How can a nanobody grip a surface that offers both greasy helix side chains and the polar backbone of a strand? The first calls for close nonpolar packing, the second for well-aimed hydrogen bonds. This site on a bacterial RelE/ParE family toxin, part of a type II toxin-antitoxin system, poses both problems at once. Nothing here is measured in a lab: every structure and every effect is a computer prediction.

Target sequence: MQQRPQHLDLAMTYSAYREIEMVPQDAVEHVSQAILALADDPCPEGAVMLEDARGCYYLAVDGWYILYHLSEGMDSLTILGVLDGPEHTVH

Starting nanobody: EVQLVESGGGLVQPGRSLTLSCAASGFTKSPFGMGWYRQAPGKQRELVAAIFIGTPVYADSVKGRFTISRDNAKNSIYLQMNSLRPEDTALYYCAAGVFEEEKTYWGQGTQVTVSS

Here is the predicted structure of the unmutated complex.
């Protein structure tokens, strides 16, 4: 049994995976780095808690919004989506 | 059952190179990411490098010196560590995340020691 790390288990939905594939090459590394960092610090500066969805947050990176859920026990974090910002969103 | 087995650690002199390997087995779903973390005594574990949805990501302290790669046919990832420094001394862990699972898989770790 290894030591008990403070790293949260990182989970990802298939829909979030498909959205990350849409992130352009000039942003994908920074977005990916930010997602991985959430497992070590799930509430970084700039993260915003959603009032209408218990345990859900978003974090903006390079005009992309990382939507995630933090479990009530704070032992796992699930990436729910990666969305283009308002000026890049297509209706 | 998912298992991650690291190898390739050892004692090397500063400026030398090592290659770490991580063999993965037992995945029932594809991993969205695999990578390397390290932990030195008395420090928090830190990301070294990962392949996250096909994108390599590196810690700033290792950029230009370390290269992560994946061999899908062997279900393995590798970490090429060049220009090693004493501050790279740590226990290096392989880690994997799998789609639709709320669990990160970890190996047991392989020790890298960089000393004269």
């Amino acid at each position: 049994m290894q030591q008990r790390p403070q790293h949260l288990d990182l989970a990802m939905t298939y829909s979030a995976y498909r959205e990350i594939e849409m992130v352009p090459q000039d942003a994908v590394e920074h977005v990916s780095q930010a997602i991985l960092a959430l497992a070590d610090d799930p509430c970084p500066e700039g993260a915003v808690m959603l009032e209408d969805a218990r345990g859900c947050y978003y974090l903006a990176v390079d005009g992309w919004y990382i939507l995630y859920h933090l479990s009530e026990g704070m032992d796992s974090l699930t990436i729910l989506g990666v969305l283009d910002g308002p000026e890049h969103t297509v209706h | 059952e998912v298992q991650l087995v690291e190898s390739g650690g050892g004692l090397v002199q500063p400026g030398r190179s090592l290659t770490l390997s991580c063999a993965a087995s037992g995945f029932t779903k594809s991993p969205f990411g695999m990578g390397w973390y390290r932990q030195a005594p008395g420090k928090q574990r830190e990301l070294v490098a990962a392949i996250f949805i096909g994108t390599p990501v590196y810690a700033d302290s290792v950029k230009g010196r370390f290269t992560i790669s994946r061999d899908n046919a062997k279900n393995s990832i590798y970490l090429q560590m060049n220009s090693l420094r004493p501050e790279d001394t740590a226990l290096y862990y392989c880690a994997a995340g799998v789609f639709e699972e709320e669990k990160t898989y970890w190996g047991q770790g392989t020790q890298v020691t960089v000393s004269s």

Numbering runs sequentially along each chain, without an antibody scheme. Initially, the binder's CDR2 loop lies against the target's helices, while CDR1 and CDR3 meet the strand from D9 to M12. Each variant is made from, and compared with, the incumbent, the best design so far.

What happens with G97N, which gives a side chain to a CDR3 glycine that has no lasting contact with the target? The change is predicted to be helpful, and this variant becomes the incumbent. N97 hydrogen-bonds to the backbone of target L10. Binder E100 loses its backbone bond to target M12, and binder T104 stops packing against target D9, so the new bond to the strand seems to outweigh those losses.

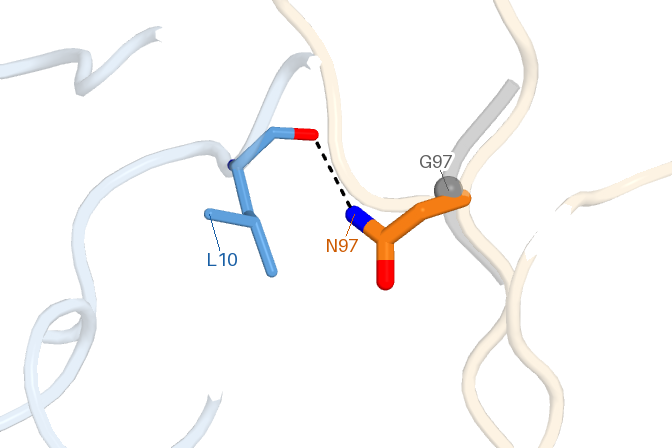
G97N beside target L10, with the old side chain gray, the new one orange and the target's residues blue. The close-ups each come from a single predicted structure, whose polar contacts are dashed; some don't hold up in repeat predictions, and the text doesn't count them.

In CDR2, F52 rests against target M12, I20, S32, I35 and L36. How does F52L fare? It is predicted to be harmless but no improvement, so the incumbent stays. Leucine keeps S32, I35 and L36 while giving up M12 and I20, and binder Y58 loses its backbone bond to target Q33. The retained helix contacts may be the ones that matter most.

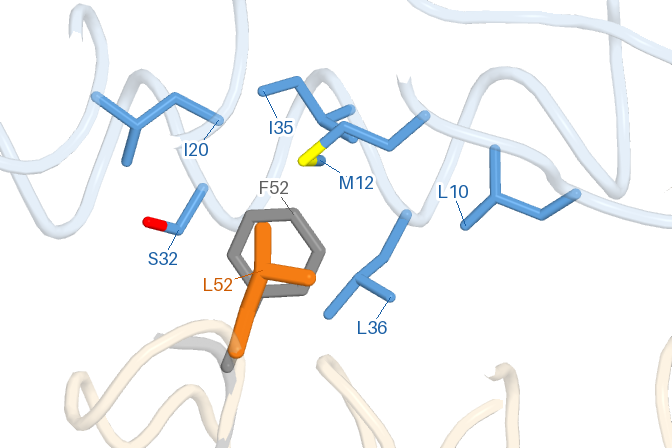
F52L among target L10, M12, I20, S32, I35 and L36.

What about F52V+T55I+K103R, which alters that same phenylalanine, a CDR2 threonine lying against target E29, and a CDR3 lysine grazing target D9 and L10? Together they are predicted to be very harmful. The binder cannot be placed reliably, leaving no new contacts to read. Valine may be too short for position 52, but the blame cannot be assigned to any one change.

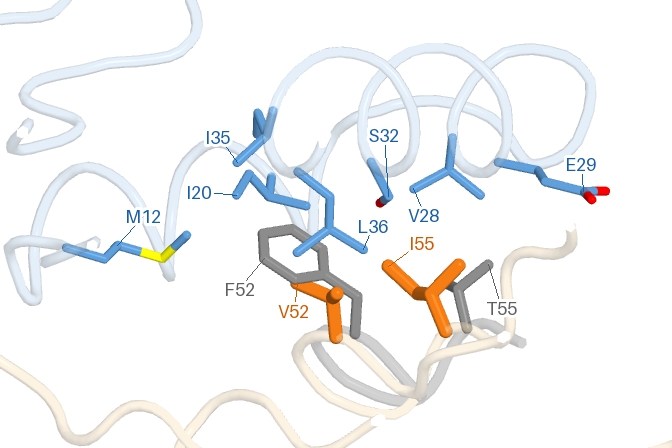
F52V+T55I with target M12, I20, V28, E29, S32, I35 and L36.

How does F52I do in the phenylalanine's spot between target M12 and the helices? The prediction is that it is harmful. I52 reaches only target L36, and binder E102 loses target A11, although binder E100 gains contacts with target M12, T13 and Y14. Isoleucine has the same atoms as leucine but branches nearer the backbone, which probably keeps it from reaching S32 and I35.

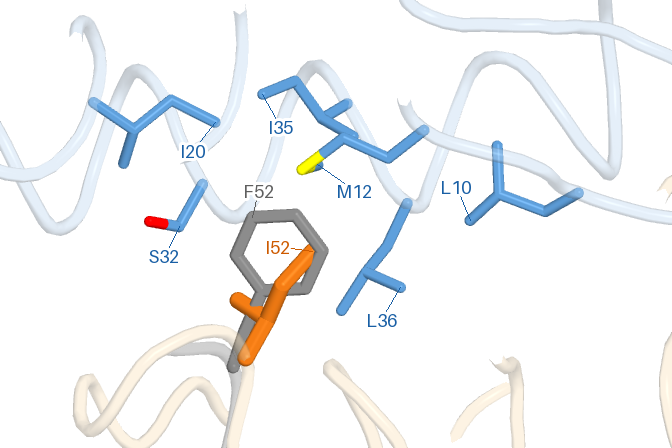
F52I surrounded by target L10, M12, I20, S32, I35 and L36.

F99 in CDR3 leans on target Y17. What follows from F99L? This variant is predicted to be strongly harmful, and it yields no trustworthy bound arrangement. Leucine is still hydrophobic, but in this incumbent it may be unable to replace the broad contact that one aromatic ring makes with another.

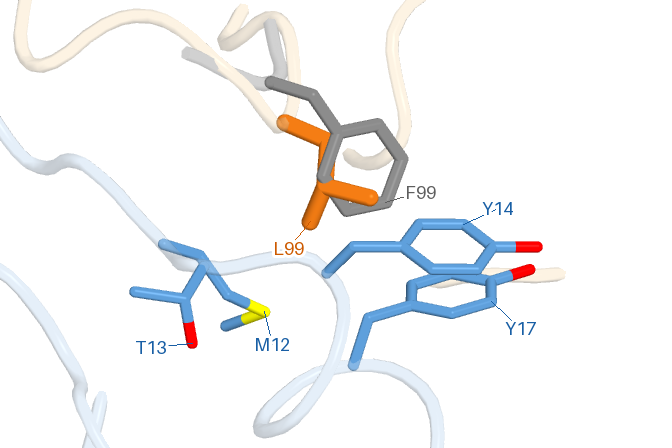
F99L laid onto the earlier design's pose, with target M12, T13, Y14 and Y17.

What does N97Q do, given that the binder's asparagine bonds to the backbone of target L10? Though chemically modest, the change is predicted to be very harmful, and the binder's position becomes uncertain. Glutamine carries the same amide one carbon farther out. Since hydrogen bonds depend closely on distance and angle, it plausibly overshoots its partner.

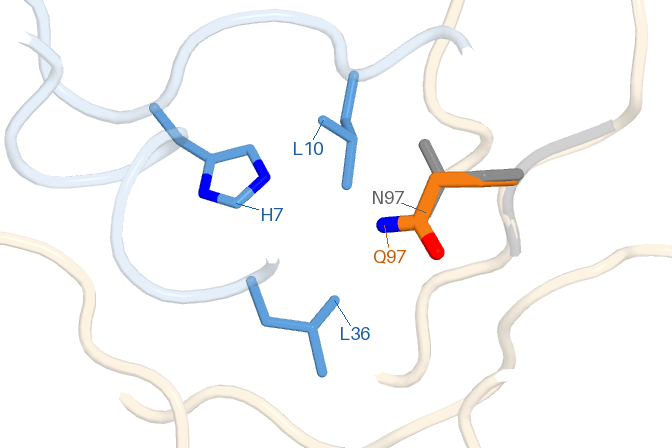
N97Q near target H7, L10 and L36.

And if F99G removes the binder side chain that meets target Y17? The predicted effect is severely harmful, with no dependable model of the complex. Glycine offers nothing to pack against the tyrosine, and its flexibility may also loosen CDR3. The incumbent keeps F99.

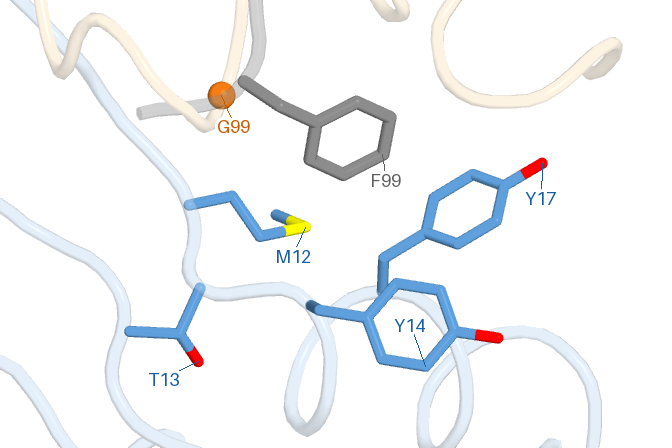
F99G alongside target M12, T13, Y14 and Y17.

Binder T55 sits against E29 on a target helix. What is the effect of T55L? It is predicted to be highly harmful, and no clear docking emerges. A larger, wholly nonpolar side chain may crowd the helix or shield the charged glutamate from water. The earlier variant containing T55I fits this reading, though it does not isolate that change.

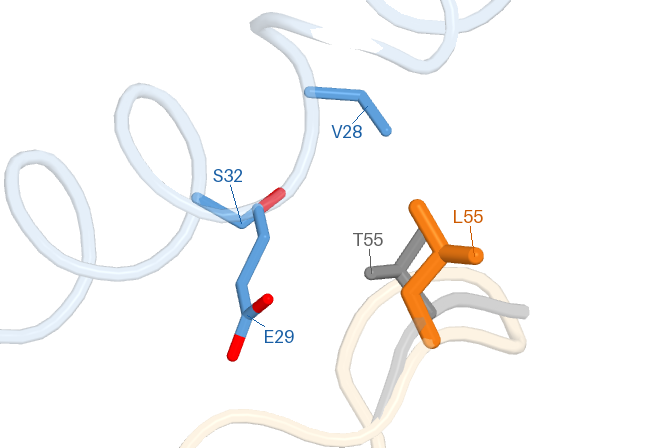
T55L next to target V28, E29 and S32.

How much does A50G matter, when this CDR2 alanine only brushes target L36? Losing the methyl group is predicted to be harmful. G50 makes no persistent contact with the target. The alanine may fill a small gap beside L36 or steady the start of CDR2, but so light a contact does not settle the cause.

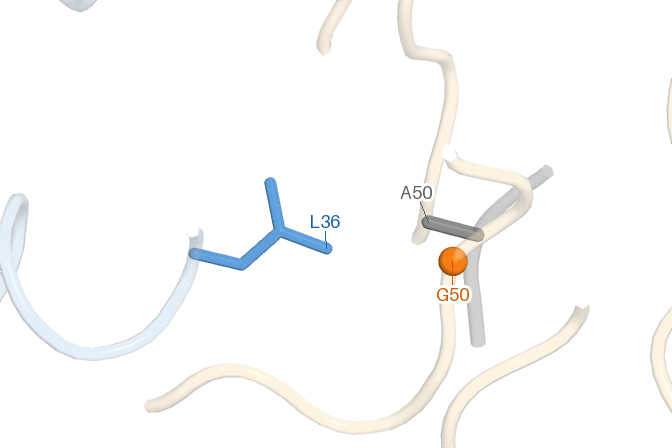
A50G and target L36.

I53 in CDR2 nestles among target M12, Y17 and I20. What comes of shortening it with I53V? The change is predicted to be helpful, and the incumbent now carries G97N+I53V. Valine touches the same target residues, so the contacts do not explain the gain. Perhaps the smaller side chain fits this hydrophobic patch with less strain.

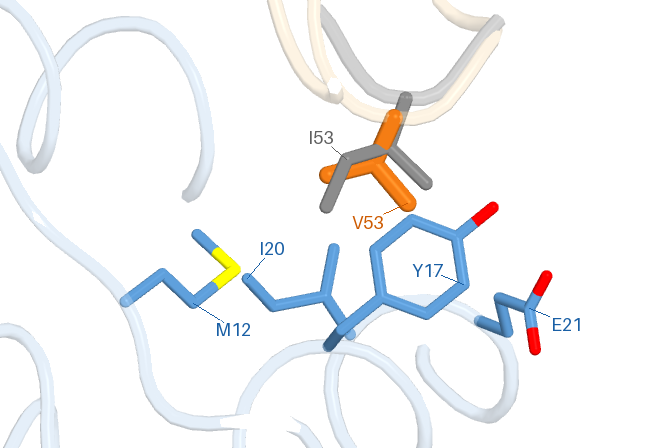
I53V among target M12, Y17, I20 and E21.

In CDR3, T104 bonds through its backbone to target D9 and also bonds to the backbone of target L10. How does T104H compare? It is predicted to be very harmful. Histidine lies against target D9, L10 and A11 but makes neither bond. Elsewhere, binder V57 gains target S32, and target M12 gains binder F99 and E100 while losing V53. These added contacts apparently cannot replace threonine's hydrogen bonds to the strand.

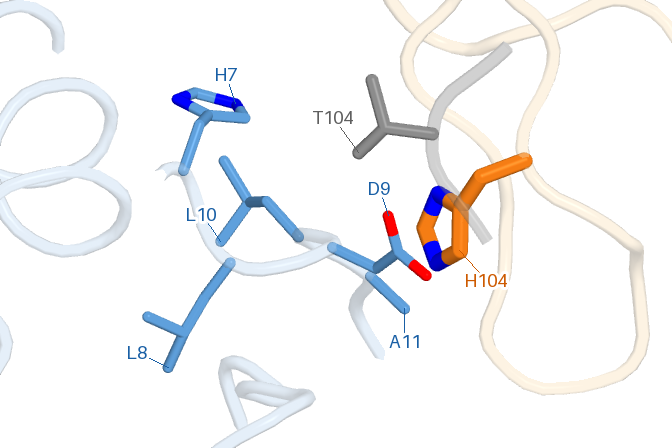
T104H along target H7, L8, D9, L10 and A11.

What if V53R puts an arginine where the binder's valine meets target M12, Y17 and I20? A strongly harmful effect is predicted, and the binder has no reliable placement. A long, charged side chain is probably costly to bury among these residues, consistent with a position that favors valine even over isoleucine.

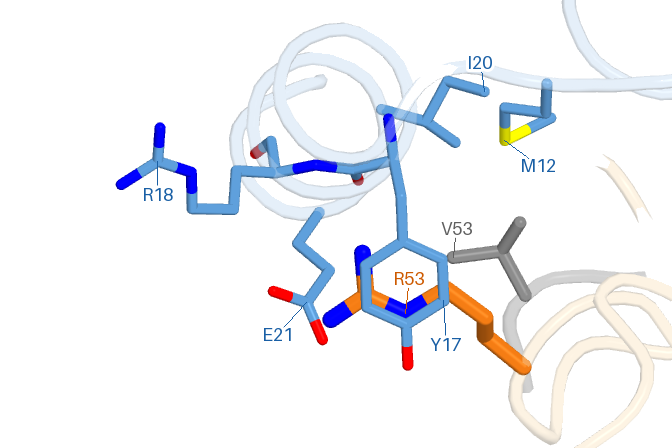
V53R laid onto the earlier design's pose, with target M12, Y17, R18, I20 and E21.

F32 in CDR1 covers target L10, A11, M12 and Y17, while binder N97 and T104 hydrogen-bond to the strand. What does F32V+N97M+T104V bring? The combination is predicted to be severely harmful, leaving the complex poorly defined. It shrinks a broad hydrophobic contact and removes both polar side chains. Any of these could account for the result, and this variant cannot separate them.

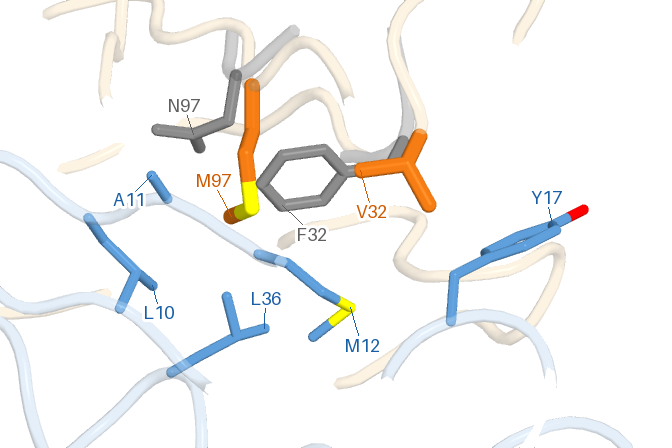
F32V+N97M with target L10, A11, M12, Y17 and L36.

Does K103W make a difference, where the binder's lysine just skims target D9 and L10? It is predicted to be harmful. Tryptophan touches the same residues just as lightly, and binder N97 gains packing against L10. The contacts offer no clear reason, though a large ring with little to bury itself against may disturb the loop.

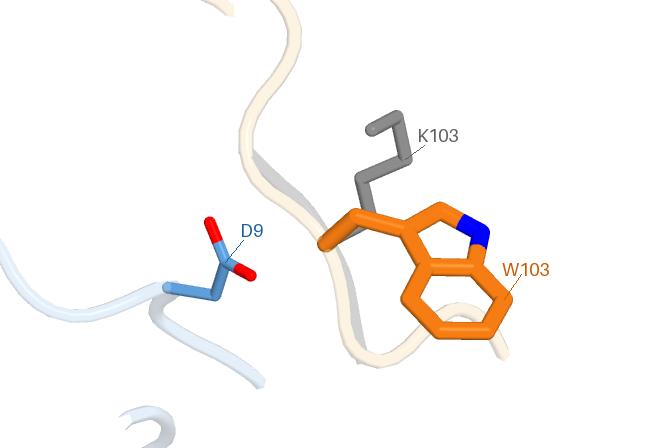
K103W beside target D9.

How does F32H+P56L+V57T turn out? Binder F32 spans target L10, A11, M12 and Y17; in CDR2, P56 grazes target E29 and V57 rests on target Q33 and L36. This variant is predicted to be very harmful, and its bound structure is too uncertain to interpret. Histidine and threonine add polarity to largely hydrophobic contacts, and losing proline may relax CDR2, but their individual effects are unknown.

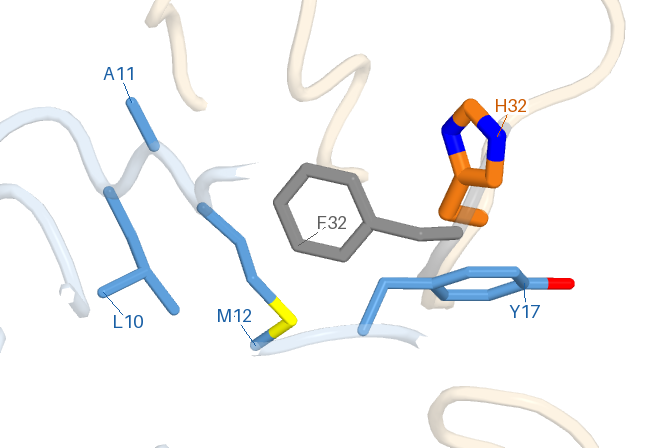
F32H facing target L10, A11, M12 and Y17.

What of K103Q, which removes the charge from the binder lysine at the fringe of target D9 and L10? This one is predicted to be harmless, with no gain to displace the incumbent. Glutamine makes only glancing contact with D9. The positive charge therefore seems dispensable despite the nearby aspartate, and a flexible polar side chain appears to be enough.

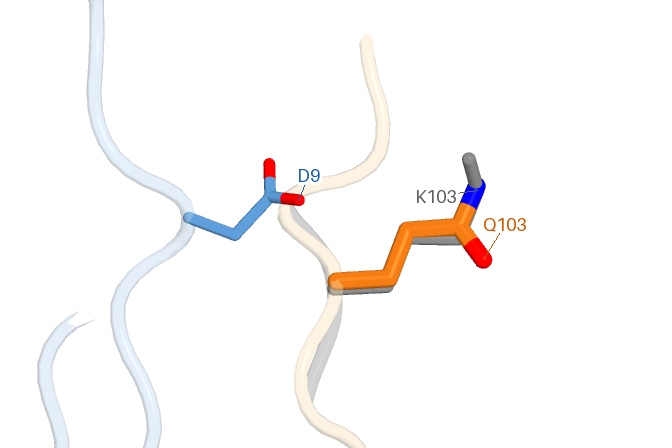
K103Q near target D9.

What results from G33N+F52L+F99L? G33 in CDR1 has no stable target contact, binder F52 meets target M12, I20, S32, I35 and L36, and binder F99 now touches target Y14 and Y17. The combination is predicted to be helpful, and all three changes enter the incumbent. N33 lightly touches target L10 and L36, L52 holds S32, I35 and L36, and L99 lies against M12 and Y17. Binder T55 also gains target V28 and S32, and binder V57 gains S32.

Tried singly, F52L makes no predicted difference and F99L is very harmful, so the setting evidently matters. N33 may fill space that lets the smaller leucines settle differently. However, G33N is never tested alone, and V53 is absent from those single variants, so no one change earns the credit.

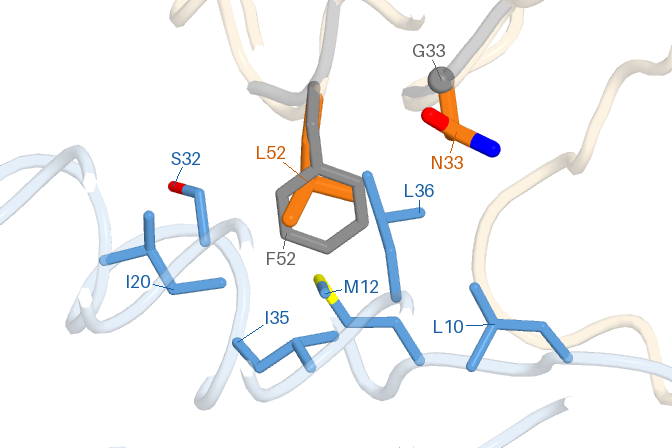
G33N+F52L among target L10, M12, I20, S32, I35 and L36.

What happens when F32M replaces the binder ring lying across target L10, A11, M12 and Y17? The change is predicted to be highly harmful, with no convincing placement of the binder. Methionine is hydrophobic but narrow and flexible, which suggests that this position needs phenylalanine's broad, rigid, nonpolar face. The combinations containing F32V and F32H agree, without proving it.

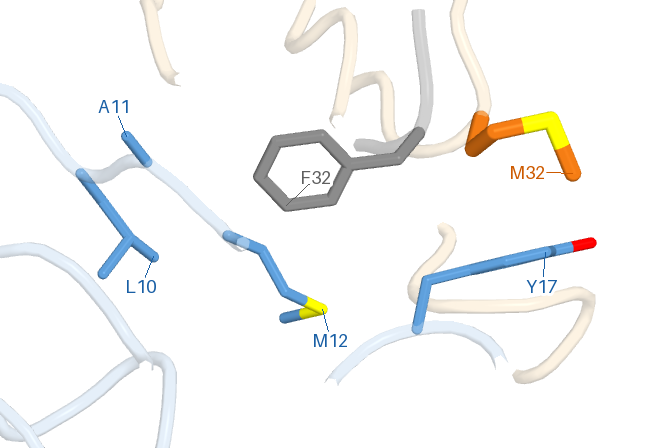
F32M against target L10, A11, M12 and Y17.

The best design overall carries G33N+F52L+I53V+G97N+F99L. It is predicted to be far better than the start, and its interface is modelled with confidence.

Its sequence: EVQLVESGGGLVQPGRSLTLSCAASGFTKSPFNMGWYRQAPGKQRELVAAILVGTPVYADSVKGRFTISRDNAKNSIYLQMNSLRPEDTALYYCAANVLEEEKTYWGQGTQVTVSS

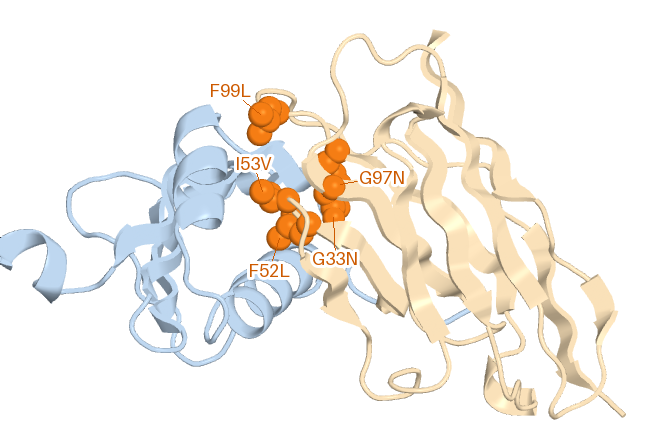
The whole final complex, with the target pale blue, the binder pale orange and the side chains that differ from the start as orange spheres.

Along the target's strand, the predictions favor short polar side chains with the right reach. Binder N97 and T104 both bond to the backbone of target L10, while binder E100 pairs its backbone with that of target M12. Between strand and helix they favor phenylalanine at binder position 32 and a compact valine at 53. Against target S32, I35 and L36, position 52 takes leucine or phenylalanine. Position 99 needs a sizeable hydrophobic group on target Y17, with leucine favored only in the company of N33, L52 and V53. Binder A50 and T55 are best retained. Around this core, the modelled framework adds Y37 and W106 on target H7, L47 on target L36, and a salt bridge from K63 to target E29, none of them tested by a change.

The predictions argue against lengthening the binder's side chains at 97 or 104, branching near the backbone at 52, burying arginine at 53, or giving up the ring at 32. They also disfavor large hydrophobic groups at 55 and 103, and glycine at 50 or 99.